# Designing a minibinder for an Ignicoccus HAD hydrolase

The target is a HAD-superfamily hydrolase, subfamily IIA, from Ignicoccus.

Target sequence: MGSALRWIIDLDGVVWKGKEIIWENVDAIKKLEGKKVFLTNKATSRWEVSRRLKEIGLEGEVVTSAYIASQFLKKRGVESAFAVGPSGLAEELVMAGIHLTEDEDLAQAVVAGLDAFLTYDKVARAASMIRKGALFVATNTDKTYPTERGLMPGAGSVVEAIRVASGKEPVVVGKPSRHAFEVASGGERDVIVIGDKMETDMKMALENGARGILVLTGVTREPPKEVPQGVTVVKTLKEVLGDETG

Starting binder: MKVDDKERLRIVYYPDDDDDDDDKLRVVVFVYDERGEFVGVYRYIVDDIEEFLKDIDAPKEVIELEDR

Every structure and change in binding below is a computed prediction, unconfirmed by measurement.

## The binder's sheet

Q: Are the binder mutations Tyr14→Glu, Asp33→Asn, Arg43→Gln and Pro59→Glu predicted to strengthen its hold?

A: No, predicted binding weakens, so the starting design remains the baseline. Tyr14 packs against target Met95, which glutamate only grazes, and the binder's Val12 loses Met95 too. That lost cover may outweigh Gln43's closer contact with target Val94. Positions 33 and 59 make no steady contact.

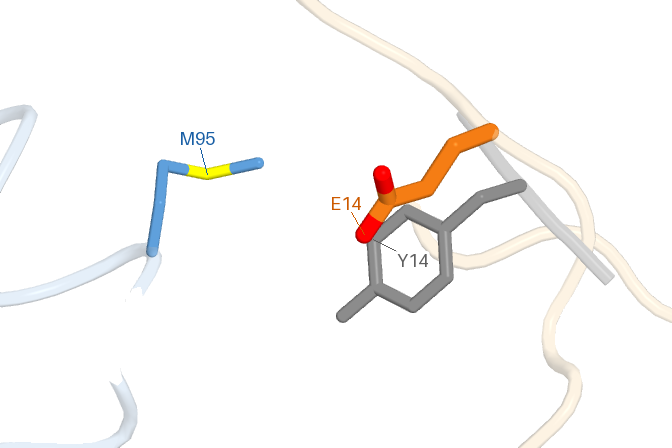
Tyr14→Glu beside target Met95, with old side chains gray, new ones orange and target residues blue. The close-ups each come from a single predicted structure, whose polar contacts are dashed; the discussion ignores those that don't recur across predictions.

Q: Which way does modelled binding move with Val28→Glu and Arg43→Leu?

A: Sharply downward, with no reliable pose. Val28 rests on target Met95, while Arg43 only brushes target Val94. A charge against methionine's greasy side chain is plausibly costly.

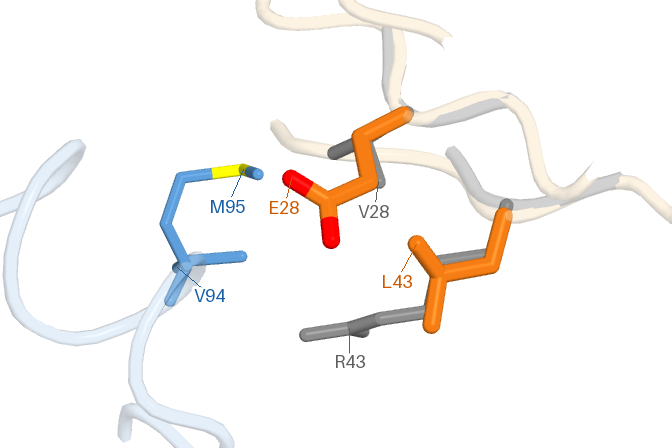
Val28→Glu and Arg43→Leu near target Val94 and Met95, overlaid on the earlier pose.

## Salt bridges and the binder's loop

Q: Is the variant with Arg10→Gln, Glu37→Asp, Glu64→Met and Glu66→Gln expected to outperform the baseline?

A: No, it falls far short and cannot be placed confidently. The mutations remove the salt bridges from Arg10 to target Glu91 and from Glu64 to target Arg51, a likely cost. They also alter Glu66, which hydrogen-bonds to target Trp47.

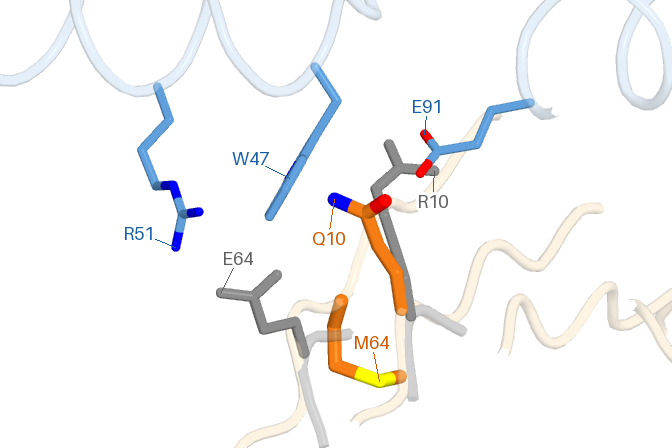
Arg10→Gln and Glu64→Met near target Trp47, Arg51 and Glu91, overlaid on the earlier pose.

Q: Is the combination of Val28→Leu, Arg35→Tyr, Phe38→Lys and Glu64→Val worth pursuing?

A: No, it is predicted to bind far worse, and its pose is uncertain. Phe38 lies against target Ser87, Ala90 and Leu100, a largely nonpolar patch that may reject lysine. Valine at 64 also cannot form the salt bridge.

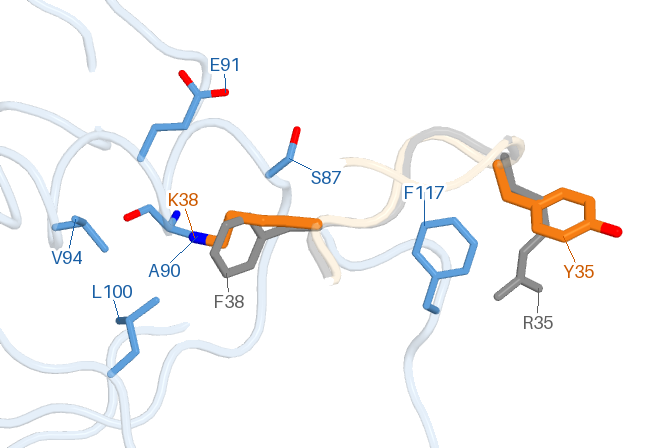
Phe38→Lys and Arg35→Tyr near target Ala90, Leu100 and Phe117, overlaid on the earlier pose.

Q: Do Phe38→Arg and Glu66→Arg enhance predicted affinity?

A: No, it is greatly diminished, and no convincing pose emerges. Charge again replaces Phe38's ring. Arginine at 66, beside target Trp47, might also be repelled by the target's nearby Arg46 and Arg51.

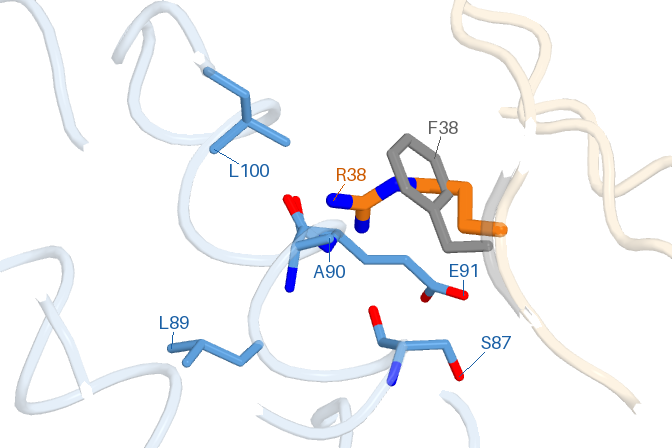
Phe38→Arg near target Ser87, Ala90 and Leu100, overlaid on the earlier pose.

Q: What's the computed verdict on Arg10→Met, Phe30→Tyr, Phe38→Asn and Arg68→Gln?

A: Strongly unfavorable, with no trustworthy placement. Phe30 sits centrally, against target Glu91, Val94 and Met95. Making both phenylalanines more polar while losing Arg10's salt bridge probably outweighs any relief from removing Arg68's positive charge beside target Arg46.

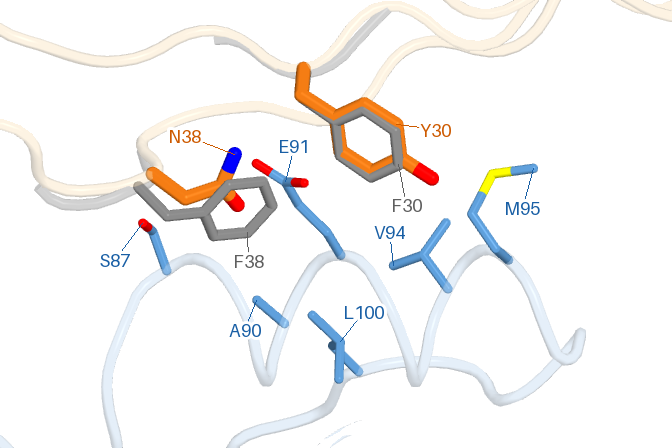
Phe30→Tyr and Phe38→Asn near target Glu91, Val94, Met95 and Leu100, overlaid on the earlier pose.

Q: Do Phe30→Leu, Glu37→Trp, Glu64→Met and Arg68→Met tighten the modelled grip?

A: No, it becomes much weaker and the pose is unresolved. Leucine keeps position 30 nonpolar but may not cover the target as the ring does. Glu64's salt bridge goes too, so the blame cannot be assigned.

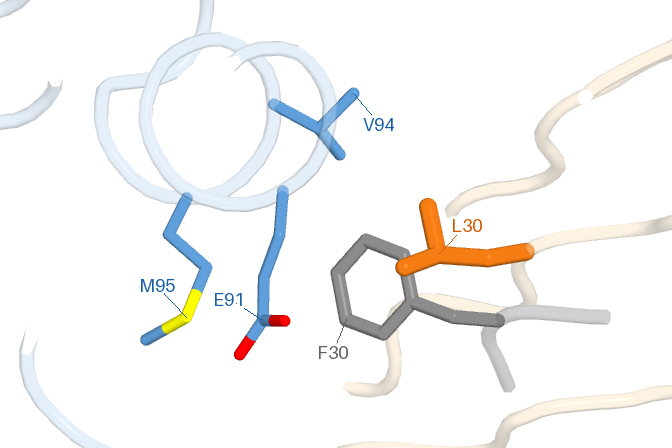
Phe30→Leu beside target Glu91, Val94 and Met95.

## Around the target's Glu91

Q: In which direction do Arg10→Lys and Glu37→Ala shift predicted binding?

A: Neither, to any real degree, so the baseline stays. Lysine gives up arginine's contact with target Trp47 but keeps the salt bridge to target Glu91, suggesting that charge is what matters. Alanine still touches target Phe117, as Glu37 does.

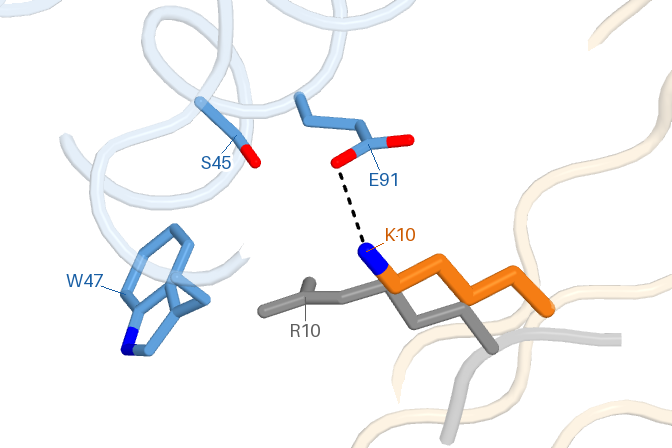
Arg10→Lys near target Ser45, Trp47 and Glu91.

Q: Is the Tyr32→Phe and Arg35→Leu variant predicted to beat the baseline?

A: No, it underperforms and lacks a dependable pose. Tyr32 lies against target Ser87 and hydrogen-bonds to Glu91, a bond that phenylalanine has no hydroxyl to make. Changing Arg35, which touches target Phe117, may also contribute.

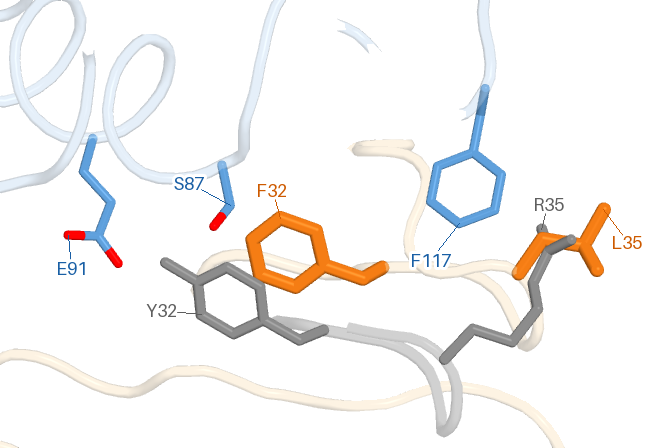
Tyr32→Phe and Arg35→Leu near target Ser87, Glu91 and Phe117.

Q: Do Phe30→Asn, Arg35→Ile, Glu37→Phe and Phe38→Tyr merit pursuing?

A: No, modelled binding is far worse, with no settled pose. Small, polar asparagine seems a poor replacement for Phe30 over target Val94 and Met95. Greasier side chains near target Phe117 do not rescue the variant.

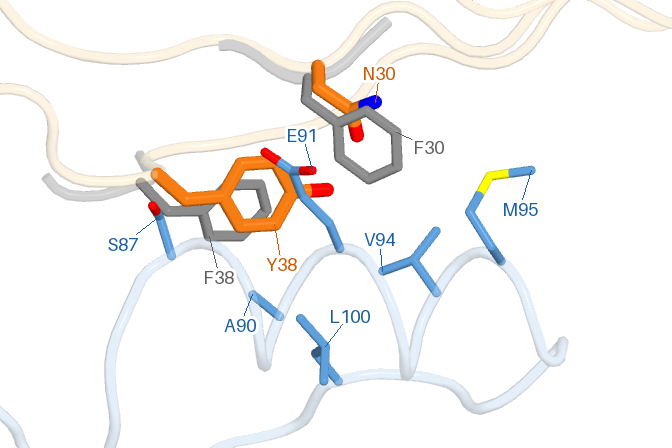
Phe38→Tyr and Phe30→Asn near target Ala90, Val94, Met95 and Leu100, overlaid on the earlier pose.

## The target's Trp47 helix and its neighbors

Q: Do Val3→Ile, Arg10→Lys, Glu66→Phe and Arg68→Phe raise predicted affinity?

A: Yes, greatly, and this becomes the baseline. Phe66 trades glutamate's hydrogen bond to target Trp47 for packing against Trp47, Glu48 and Arg51. Phe68 replaces the positive charge near target Arg46 with a ring resting on Arg46, Trp47 and Ser50. Flat rings generally suit tryptophan and the long arms of arginines.

The pose shifts: the binder's Val12 and Phe30 reach Trp47, and its loop leaves target Phe117. Lys10 keeps the salt bridge and hydrogen-bonds to target Ser87, while Ile3 makes no steady contact. The rings are the likeliest cause, though neither is tested alone.

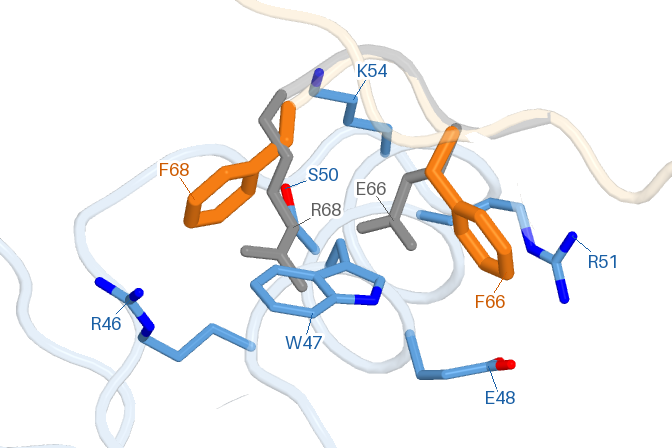
Arg68→Phe and Glu66→Phe against target Arg46, Trp47, Glu48, Ser50 and Arg51, with the old binder overlaid on the new pose.

Q: How do the predictions judge Tyr14→Asn, Tyr32→Trp, Glu64→Gln and Phe68→Met?

A: Very unfavorably, and the pose becomes uncertain. The rings on target Met95 and Arg46 are gone, as are Tyr32's hydroxyl and Glu64's charge. Any of these losses could matter.

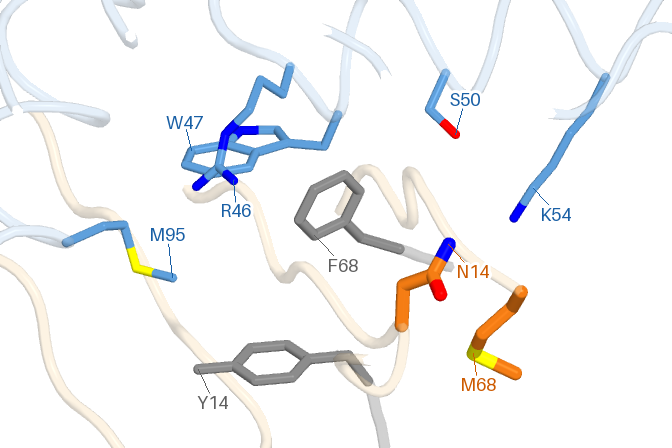
Tyr14→Asn and Phe68→Met near target Arg46, Trp47 and Met95, overlaid on the earlier pose.

Q: Are Val28→Glu, Phe30→Val, Glu64→Asp and Leu65→Tyr expected to strengthen binding?

A: No, a large drop is predicted, without a credible pose. Charge again faces target Met95, and valine is probably too small to span target Trp47, Glu91, Val94 and Met95 as Phe30 does. Shorter aspartate may also struggle to reach target Arg51.

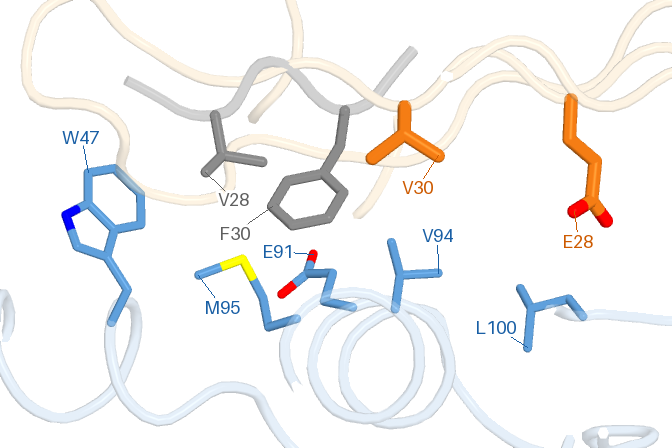
Phe30→Val and Val28→Glu near target Trp47, Glu91, Val94 and Met95.

Q: Where does computed binding go with Lys10→Met, Phe30→Ala, Arg43→Lys and Glu64→Gln?

A: Steeply downward, leaving no clear pose. Alanine likely hollows out the center, and the salt bridges to target Glu91 and Arg51 are removed. Arg43's hydrogen bond to the backbone of target Val94 is also at risk.

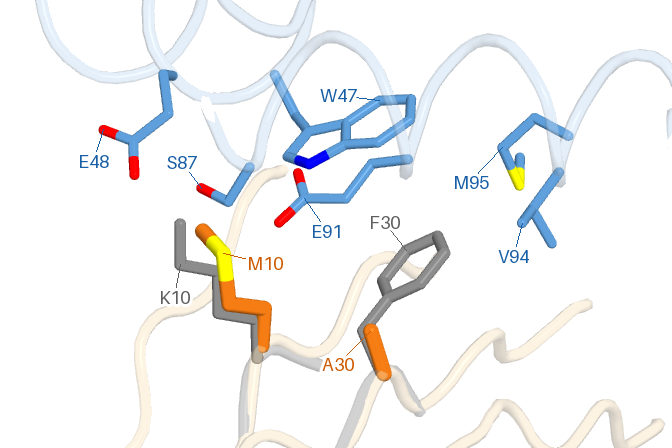
Lys10→Met and Phe30→Ala near target Trp47, Ser87, Glu91 and Met95, overlaid on the earlier pose.

## The edges of the interface

Q: Does the Phe38→Met and Leu65→Val variant outperform the baseline in the models?

A: Yes, and both mutations are carried forward. Phe38 touches target Val94 and Leu100, whereas Met38 settles against Ala90 and Glu91. Flexible methionine may fit while staying nonpolar, unlike the earlier substitutions here. Position 65 still only skims target Arg51, but neighboring Glu64 now packs against it, so either mutation could be responsible.

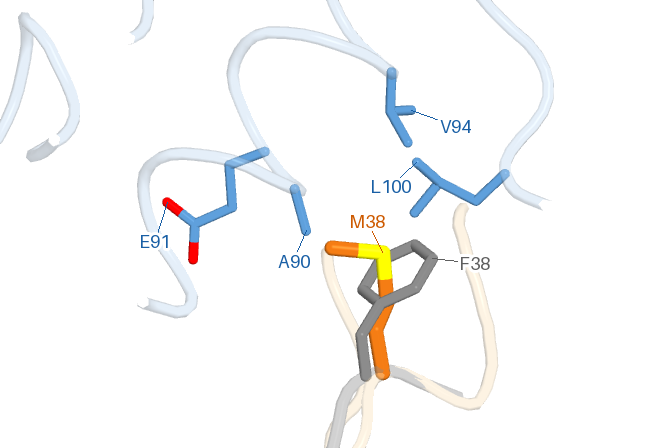
Phe38→Met near target Ala90, Glu91, Val94 and Leu100.

Q: Are Glu64→Pro and Phe66→Met worth keeping?

A: No, predicted binding is far worse. Both positions lose steady contact and the pose shifts. A new salt bridge from the binder's Glu61 to target Arg51 does not compensate. Proline, which lacks a backbone NH, may distort the strand that holds position 66 against target Trp47.

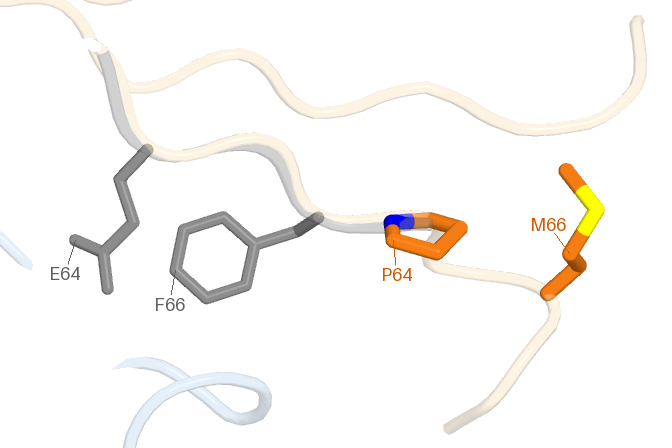
Phe66→Met and Glu64→Pro, with the old binder overlaid on the new pose and no target residue close enough to draw.

Q: Do Tyr14→Gly, Val28→Phe, Arg43→Glu and Glu61→Asp improve modelled affinity?

A: No, it is diminished. Gly14 loses target Met95, and Glu43 loses the hydrogen bond to target Val94's backbone. Phe28 still touches Met95, but its extra bulk apparently cannot make up the difference. Position 61 has no steady contact either way.

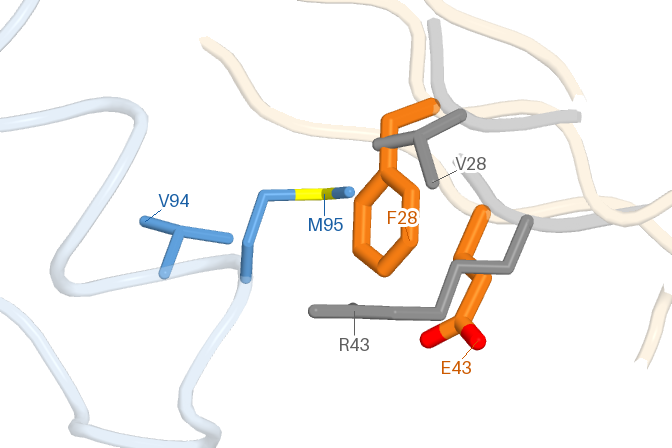
Val28→Phe and Arg43→Glu near target Val94 and Met95.

Q: What's the predicted verdict on Arg43→Tyr, Phe66→Ile, Asp67→Met and Phe68→Tyr?

A: Unfavorable: binding weakens. Tyr43 loses the backbone hydrogen bond to target Val94, and Ile66 keeps target Trp47 and Arg51 but misses Glu48. These seem the likelier costs, since Tyr68 retains phenylalanine's contacts and position 67 still bonds to target Lys54 through its own backbone.

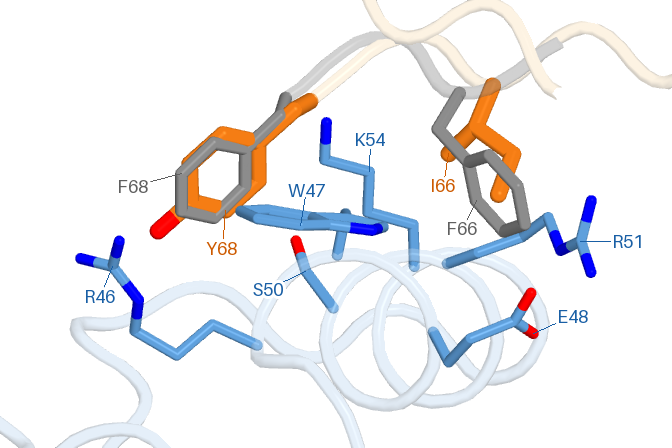
Phe68→Tyr and Phe66→Ile near target Arg46, Trp47, Glu48, Arg51 and Lys54.

## What this target wants

The best design comes from the round with Phe38→Met and Leu65→Val, and also carries Val3→Ile, Arg10→Lys, Glu66→Phe and Arg68→Phe. It is predicted to bind far better than the start, with a confidently modelled interface.

Final binder: MKIDDKERLKIVYYPDDDDDDDDKLRVVVFVYDERGEMVGVYRYIVDDIEEFLKDIDAPKEVIEVFDF

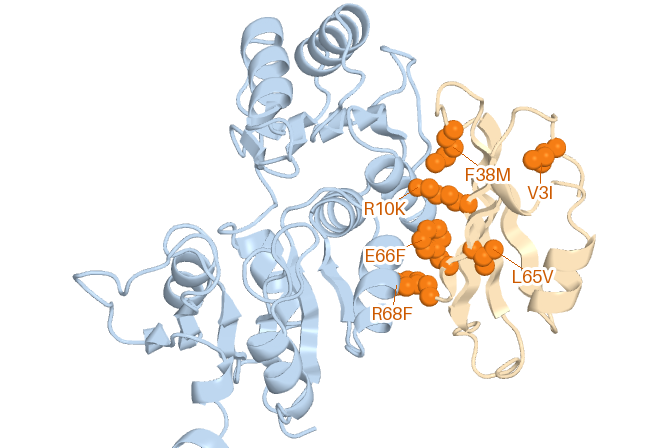
The final complex, with the target pale blue, the binder pale orange and side chains that differ from the start as orange spheres.

The predictions favor aromatic rings at binder positions 66 and 68 against the target's Trp47 helix, and Phe30 spanning target Trp47, Glu91, Val94 and Met95. They favor Tyr14 and Val28 covering target Met95, and flexible, nonpolar methionine at 38.

Around that packing, they prefer a positive charge at 10 and Tyr32's hydroxyl for target Glu91, Glu64 for target Arg51, and Arg43 for target Val94's backbone.

They disfavor replacing Phe30, putting charge at 28 or polar side chains at 38, dropping either salt bridge, and placing proline at 64. Because every round combines mutations, these preferences are inferences from recurring patterns.